# Fitting a helical minibinder to a phosphoesterase surface

This site on a phosphoesterase from Actinomycetota posed a problem of mixed chemistry. Its largely helical surface placed small alanines and bulky tryptophans beside acidic side chains, so a binder had to cover nonpolar patches while accommodating charges that are costly to remove from water.

Target sequence: MKIVVLADTHTSGMTRALPASAWPYLETADHVLHGGDVTDPALLDEIAALAPVTVVMGNVDGLDVKDWGATEVAEVELGGIRIAMLHDSGPRSGRRDRLKKRFPDARVVVFGHSHMPVNEDDGELLLFNPGSPTWKRRAPFPSMGILWIENGGVEGEVFPA

Starting minibinder, 63 residues long: GPAPPAEAMRAKGAFFEAHRPFLHEFRRNRARYGPPERFPLENQRKVRAFRRAFMDLVRRLQQ

The predicted pose of the binder on its target:
């Protein structure tokens, strides 16, 4: 099972668009997770026509993204793996323990906000931020992610977009 | 060789613009029926046709 993960896409008319290289991944995805800061819900229509999508609200997202179907927190089970998602994980200090307490049944917590990739698994909870495919800020490259789910296991991958 | 990035972006933008009525219908059906496999059969055919057309475009842009 291949879960494509995006966050912080910040699409806005012709000003900022998802890179061409992302679309083949989205078309072949079993599910798409979007960690928030979509900005233009037209992107969600486009993704949803290709694959099932779950999306959370980010800081810059307005009523149009909410009306599309974004929630503050999402929890899904995919291939037997429980995944929680929210935009802002809070401060990096103490984050793992805080998220374990908040989502005690989650195997993965997906988030965004910082535009910084995170792929950290302690064997109990995978913390996963795909970065931004459009706006890297201080990250080494623009990025997106995949969660690979197979035989009750999960592995995260972050790669340049 | 592959189309230049700016040309590829314009071509994809034009594709989604040309399919705006389908995307609006898709959103309404998703709200009413849930996932595309639960759409009425005619709408399921439209979704498959849209996906084929999009992948044909992607393939042409990559040669």
């Amino acid at each position: 099972m291949k879960i494509v993960v995006l966050a912080d896409t910040h699409t806005s008319g012709m000003t900022r668009a998802l890179p061409a290289s992302a679309w083949p991944y989205l078309e072949t995805a079993d599910h798409v997770l979007h960690g928030g800061d979509v900005t233009d819900p037209a992107l969600l229509d486009e993704i949803a026509a290709l694959a099932p999508v779950t999306v959370v609200m980010g800081n810059v997202d307005g009523l149009d993204v909410k009306d599309w179907g974004a929630t503050e927190v999402a929890e899904v089970e995919l291939g037997g793996i429980r995944i929680a998602m929210l935009h802002d994980s809070g401060p990096r200090s103490g984050r793992r323990d805080r998220l374990k307490k908040r989502f005690p049944d989650a195997r993965v917590v997906v988030f965004g906000h910082s535009h910084m990739p995170v792929n950290e698994d302690d064997g109990e909870l995978l913390l996963f931020n795909p970065g931004s495919p459009t706006w890297k800020r201080r990250a080494p490259f623009p990025s997106m992610g995949i969660l690979w789910i197979e035989n009750g296991g999960v592995e995260g991958e972050v790669f340049p977009a | 060789g592959p189309a230049p990035p700016a040309e590829a972006m314009r071509a994809k933008g034009a594709f989604f613009e040309a399919h705006r009525p389908f995307l609006h219908e898709f959103r309404r059906n998703r709200a009413r029926y849930g996932p595309p496999e639960r759409f009425p059969l005619e709408n399921q055919r439209k979704v498959r046709a849209f996906r084929r057309a999009f992948m044909d475009l992607v393939r042409r842009l990559q040669q």

Every structure and every effect on binding described here came from computation, with nothing measured in an experiment. Each candidate was built from the best design so far, called the incumbent, and compared with it. Replacements always refer to the binder, which faced the target with two helices.

## Helix 1 across the tryptophans and acids

The first candidate carried Phe16→Leu. In the starting design, this helix 1 phenylalanine rested against the target's Trp23 and Glu46. The replacement was expected to weaken binding, and it was set aside. The variant could not be placed reliably on the target. Leucine is also nonpolar, so the size or flat face of the ring may have mattered.

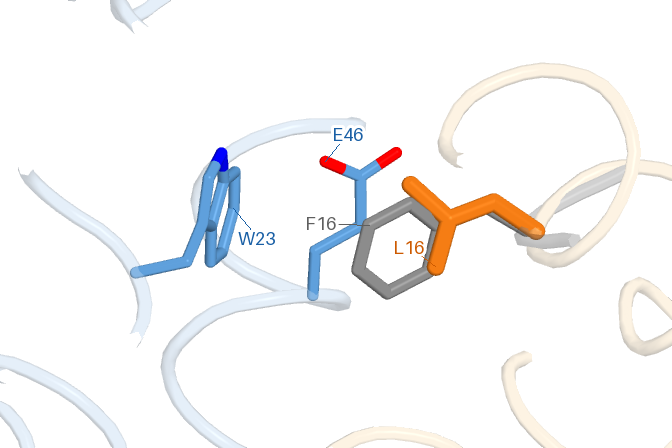
Phe16→Leu overlaid on the incumbent's pose, with the old side chain in gray, the new one in orange, and target residues Trp23 and Glu46 in blue. Throughout, dashed lines are the polar contacts of just the one model drawn; only those that persist from model to model count as bonds in the text.

Arg27→His altered an arginine that formed a salt bridge with the target's Asp45 and lay against its Trp68. The prediction was that this variant would bind more weakly than the incumbent. No dependable bound arrangement emerged. Histidine, shorter and mostly uncharged at neutral pH, plausibly could not serve both partners.

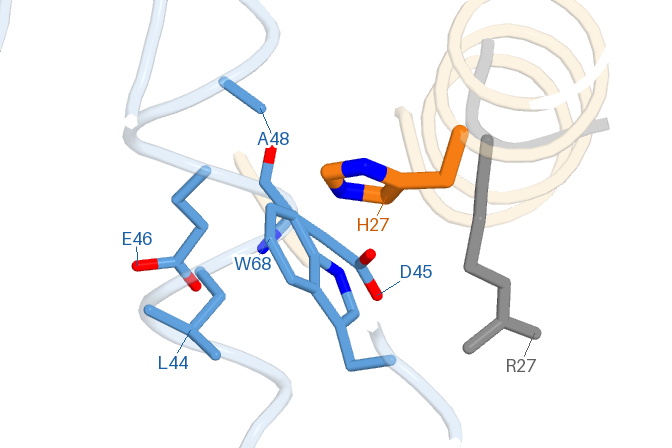
Arg27→His superimposed on the incumbent's pose, near target residues Asp45, Glu46 and Trp68.

Arg27→Met put a different side chain opposite the same two target residues. Per the model, it probably lowered affinity, so Arg27 stayed. The new contacts were uncertain, but methionine is long, flexible and neutral, which suggested that such a chain was not enough without arginine's charged, hydrogen-bonding tip.

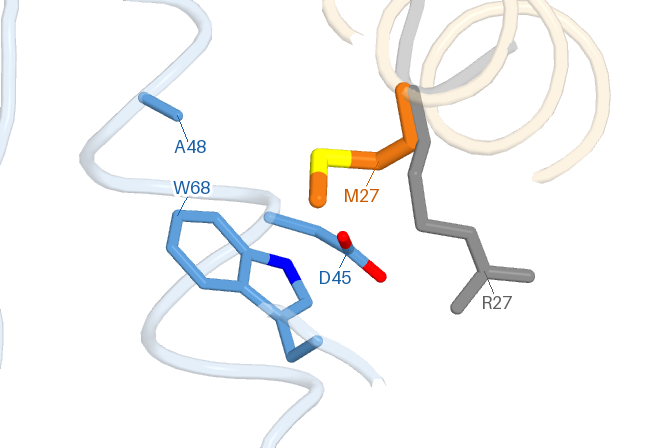
Arg27→Met overlaid on the incumbent's pose, with target residues Asp45, Ala48 and Trp68.

One helical turn along, Arg30→Tyr changed another arginine that leaned on the target's Trp68. With tyrosine in place, predicted binding was weaker than for the incumbent. The complex had no trustworthy geometry. Arginine's flat, positive end can associate favorably with a tryptophan ring, an attraction that a neutral aromatic may not have reproduced.

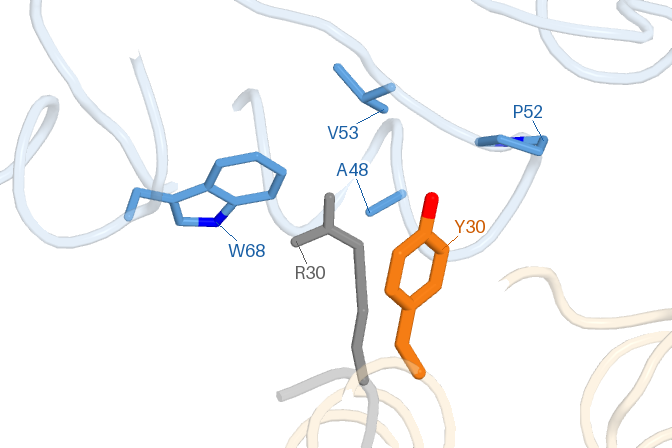
Arg30→Tyr beside target residues Ala48, Pro52, Val53 and Trp68.

## Around the target's Ala49 and Trp68

On helix 2, Phe50→Ser replaced a ring that covered the target's Ala49. This candidate registered as probably a looser binder than the incumbent. Its position on the target was unresolved. Alanine offers only a methyl group, and a small, polar serine would presumably have left it poorly covered.

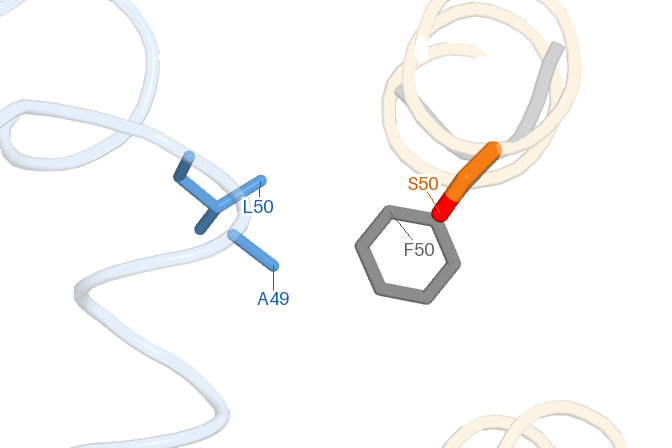
Phe50→Ser laid over the incumbent's pose, facing target residues Ala49 and Leu50.

Arg30→Leu exchanged the arginine beside the target's Trp68 for a branched hydrocarbon. It was expected to weaken binding, leaving the starting design as the incumbent. No convincing bound structure resulted. Together with the tyrosine variant, this suggested that nonpolar bulk could not substitute for arginine's reach or charge.

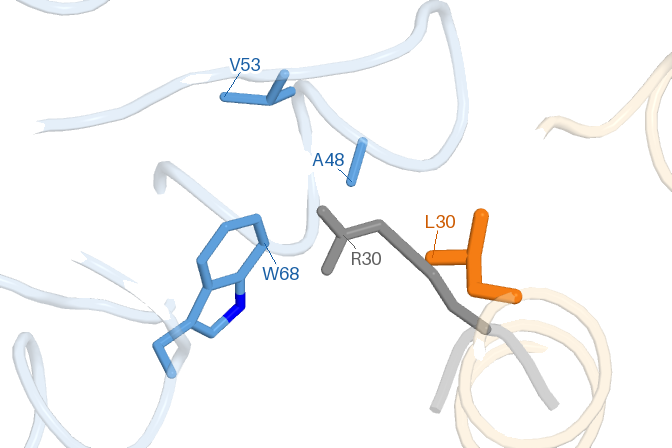
Arg30→Leu with target residues Ala48, Val53 and Trp68.

## The rim of the interface

The next candidate combined Met9→Asn, Arg30→His, Met55→Arg and Gln62→Arg. Beforehand, Met9 touched the target's Ala17, Arg30 its Trp68 and Met55 its Glu27, while Gln62 only grazed its Pro24. The variant was predicted to show far stronger binding, and it became the incumbent with all four replacements.

Asn9 now formed a hydrogen bond to the backbone of the target's Ala20. Arg55 lay against the target's Glu27 and Arg62 against its Pro24, whereas His30 made no lasting contact. The binder's unchanged Arg27 also gained a hydrogen bond to the backbone of target Trp68. Such bonds are directional and may have helped fix the binder's orientation, but this candidate alone could not assign credit to any one replacement.

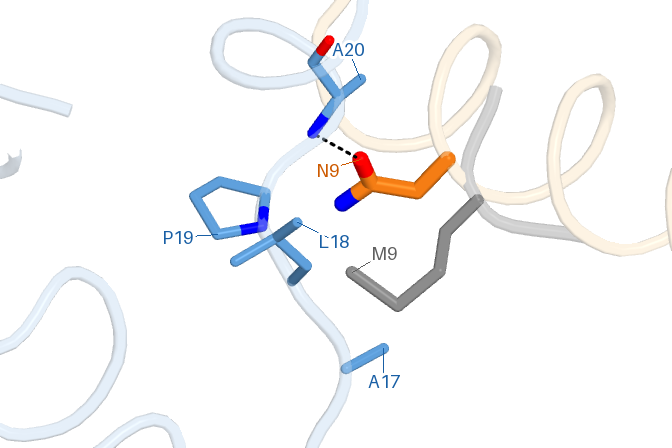
Met9→Asn next to target residues Ala17, Leu18, Pro19 and Ala20.

## The middle of helix 1

Lys12→Asp, Phe16→Lys, Arg20→Tyr and Arg27→Tyr came together. In the incumbent, Lys12 contacted the target's Ala20 and Trp23, and Phe16 its Trp23 and Glu46. Arg20 formed a salt bridge with that same glutamate, and Arg27 engaged the target's Asp45 and Trp68. Per the model, the set probably lowered affinity greatly, and it was dropped. No reliable placement was found. Removing two salt-bridging arginines and a packing ring while adding an acid likely suited this surface poorly, although the individual effects could not be separated.

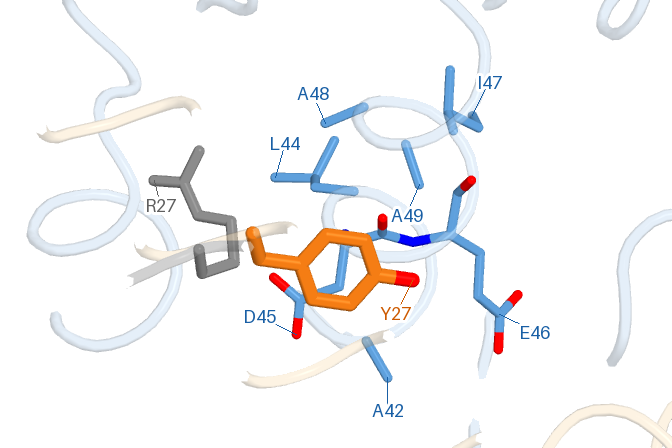
Arg27→Tyr overlaid on the incumbent's pose, near target residues including Asp45, Glu46, Ala48 and Ala49.

Arg27→Asn, made alone, changed the residue that paired with the target's Asp45 and both touched and hydrogen-bonded to its Trp68. With asparagine in place, modelled binding was far weaker than for the incumbent. Its contacts could not be established. Asparagine can form hydrogen bonds, but like histidine and methionine it lacks arginine's combination of length and positive charge, a likely common cause.

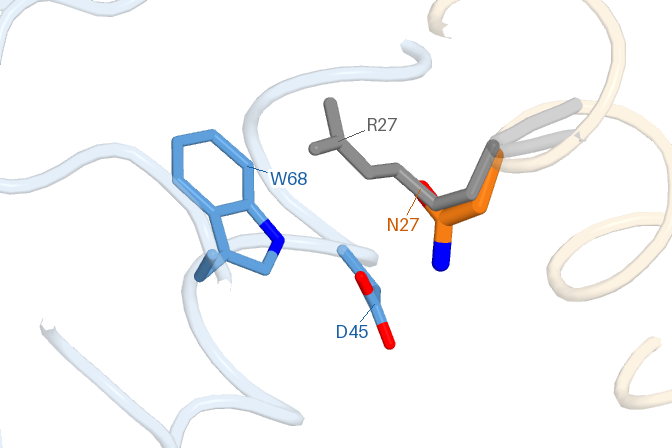
Arg27→Asn superimposed on the incumbent's pose, with target residues Asp45 and Trp68.

Leu23→His replaced a leucine that sat against the target's Glu46. The candidate came out as probably a much looser binder than the incumbent, with no well-defined position on the target. Glutamate has a nonpolar stem beneath its charge, and leucine may have fitted there better than a rigid, polar ring.

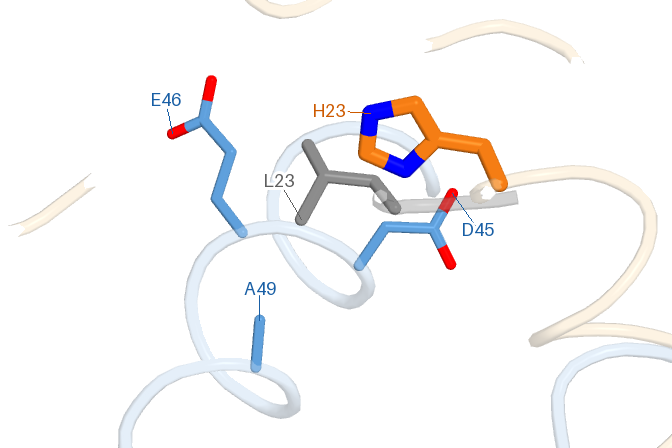
Leu23→His opposite target residues Asp45, Glu46 and Ala49.

## Beside the target's Ala20

Asn9→Ile changed the side chain that hydrogen-bonded to the backbone of the target's Ala20. It was expected to weaken binding sharply, so Asn9 was retained. The bound arrangement was uncertain, but an isoleucine side chain cannot form that bond. Methionine is also poorly suited to it, supporting the inference that Asn9 had contributed to the earlier gain.

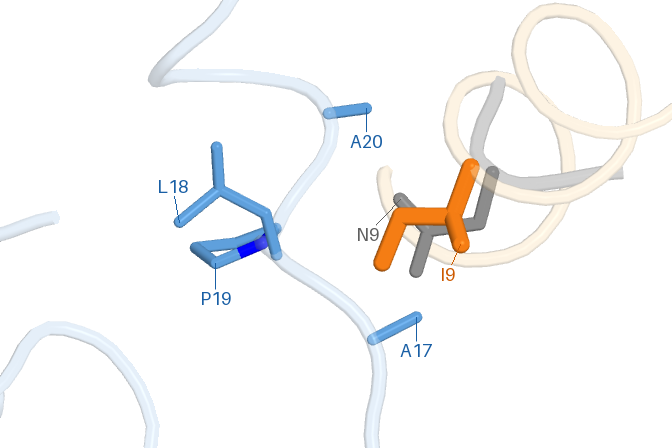
Asn9→Ile laid over the incumbent's pose, alongside target residues Ala17 through Ala20.

Next door, Ala8→Asn enlarged a residue that only brushed the target's Ala20. The variant was predicted to bind far more weakly than the incumbent and was discarded. Asn8 made the same glancing contact, so the contacts did not explain the result.

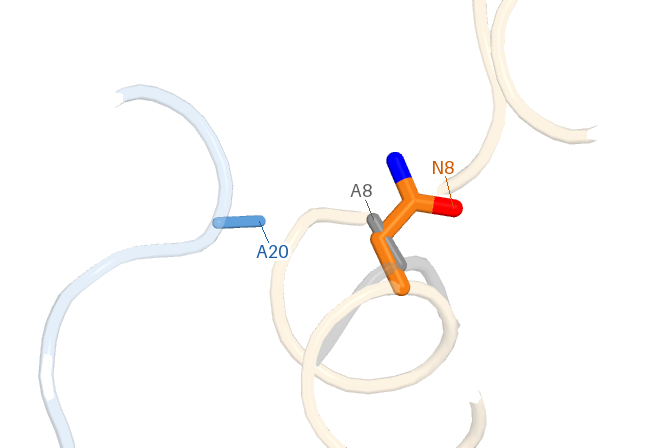
Ala8→Asn near target residue Ala20.

## Helix 1 against Glu46 and the tryptophans

Leu23→Tyr put a large aromatic where leucine had met the target's Glu46. Per the model, it probably reduced affinity by a wide margin, and Leu23 stayed. No credible complex was obtained. Both rings tried here had fared badly, pointing to a preference for a compact aliphatic side chain.

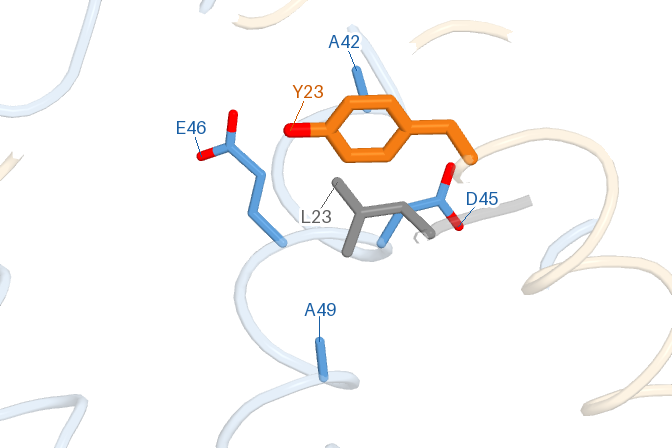
Leu23→Tyr among target residues Ala42, Asp45, Glu46 and Ala49.

His30→Arg restored the starting residue at a position where histidine had no persistent contact with the target. With arginine in place, computed binding was stronger, and this candidate became the incumbent. Arg30 again lay against the target's Trp68, although Arg27 lost its hydrogen bond to that residue's backbone.

Arginine had now outperformed tyrosine, leucine and histidine here, plausibly because it could bring a positive group to the tryptophan. The earlier combination had apparently advanced despite His30, which illustrates why replacements accepted as a group are worth testing singly.

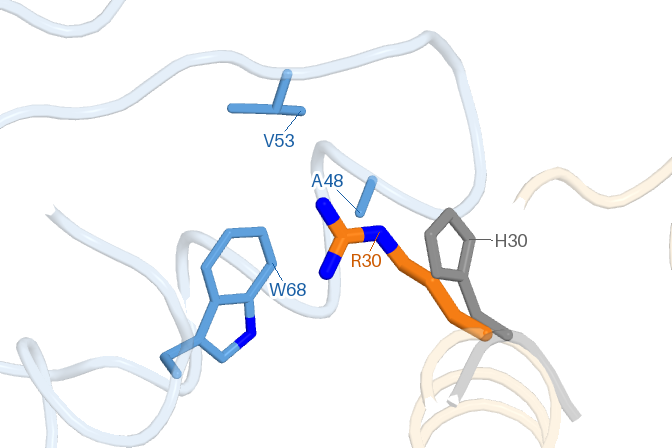
His30→Arg beside target residues Ala48, Val53 and Trp68.

Lys12→Tyr replaced a lysine that rested on the target's Trp23. This candidate registered as probably tighter than the incumbent and took its place. Tyr12 contacted both Ala20 and Trp23 of the target. Elsewhere, the binder's Arg27, Phe50 and Val58 gained packing against the target's Asp45, Leu50 and Glu27, respectively. A broad ring probably covered this nonpolar patch better than a flexible lysine, and may have helped both helices settle.

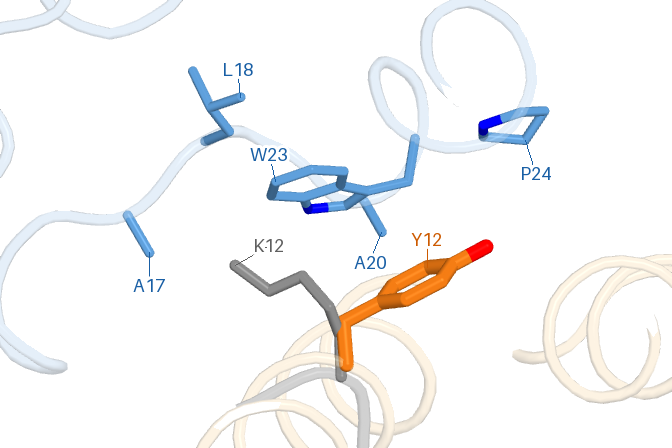
Lys12→Tyr with target residues including Ala20, Trp23 and Pro24.

## The alanine patch and the target's Glu27

Another candidate combined Glu17→Ala, Phe22→Tyr, Phe26→Tyr and Val58→Lys. Glu17 had only skimmed the target's Met14, and Phe22 its Ala49. Phe26 covered the target's Ala48 and Ala49, and Val58 its Pro24 and Glu27. Together the replacements were expected to weaken binding greatly, and none was kept.

Lys58 still touched the target's Pro24 and formed a salt bridge with its Glu27, but the binder shifted. Ala17 and Tyr22 had no stable contacts, and Tyr26 reached only the target's Ala49. Arg27 lost both its packing and its salt bridge with the target's Asp45, and Arg30 came away from its Trp68. One new charge pair apparently could not offset these losses, though no single replacement could be blamed.

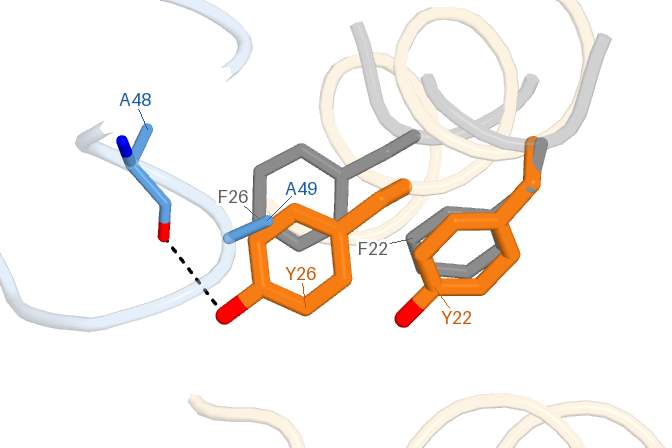
Phe26→Tyr and Phe22→Tyr near target residues Ala48 and Ala49.

Phe26→His changed only the ring over the target's Ala48 and Ala49. Predicted binding was on par with the incumbent, which kept its place. His26 contacted the target's Ala49, and Arg30 picked up its Ala48, perhaps in compensation. Phe50 lost contact with the target's Leu50, and Arg27 lost its packing and salt bridge with Asp45. That bridge alone was therefore unlikely to explain the preference for arginine at position 27.

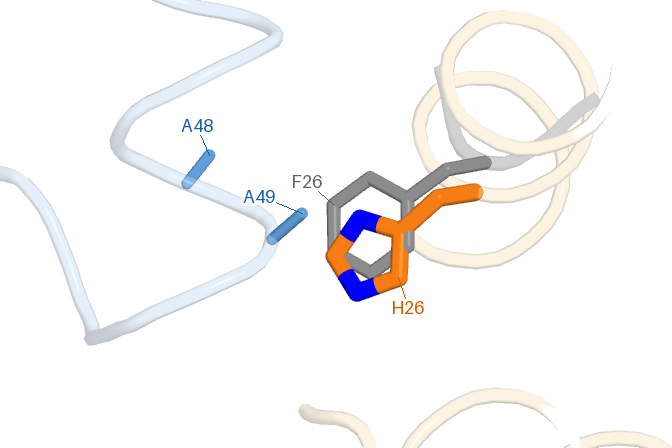
Phe26→His facing target residues Ala48 and Ala49.

Arg55→Met returned the starting residue to a position where arginine lay against the target's Glu27. Per the model, it probably left affinity about the same, so the incumbent retained Arg55. Methionine touched the same glutamate, suggesting that a long side chain sufficed here and that the charge added little.

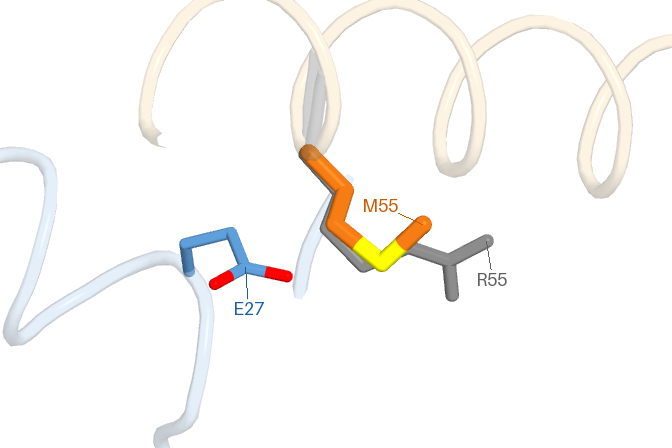
Arg55→Met beside target residue Glu27.

## The interface as a whole

The best design overall was the incumbent established by Lys12→Tyr. It also carried Met9→Asn, Met55→Arg and Gln62→Arg, and was predicted to bind far more strongly than the start, with a confidently modelled interface.

Final sequence: GPAPPAEANRAYGAFFEAHRPFLHEFRRNRARYGPPERFPLENQRKVRAFRRAFRDLVRRLRQ

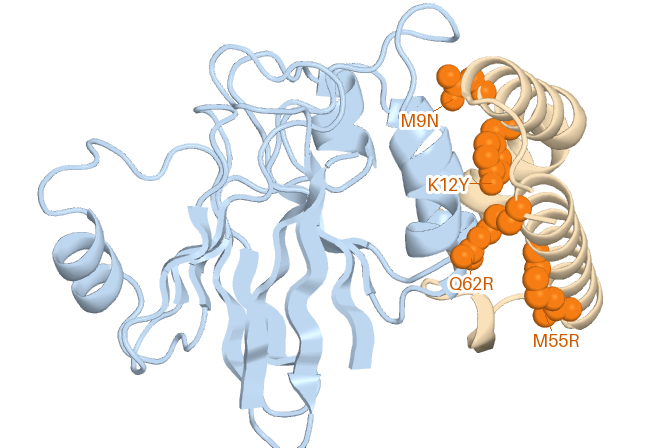
The final complex, with the target in pale blue, the binder in pale orange, and side chains that differ from the start as orange spheres.

On helix 1, the predictions favored a small hydrogen-bonding side chain, Asn9, at the backbone of the target's Ala20, and aromatic rings, Tyr12 and Phe16, against its Trp23. They favored an aliphatic Leu23 beside the target's Glu46, and arginines at binder positions 27 and 30 for the region around its Asp45 and Trp68. The binder's Arg20 paired with Glu46 but was never varied alone.

On helix 2, they favored a large nonpolar Phe50 over the target's Ala49 and Leu50. The binder's Arg51, Phe54, Val58 and Arg62 extended the interface, although their separate contributions were untested. There was some latitude at position 55, which accepted methionine, and at position 26 on helix 1, which accepted histidine.

The predictions argued against shrinking Phe16 or Phe50, placing polar rings at position 23, giving up Arg27 or Arg30, or introducing isoleucine at 9 or asparagine at 8. Overall, they favored a binder that covered the nonpolar patches with rings, met the acids and Trp68 with arginines, and offered the exposed backbone a hydrogen-bonding partner.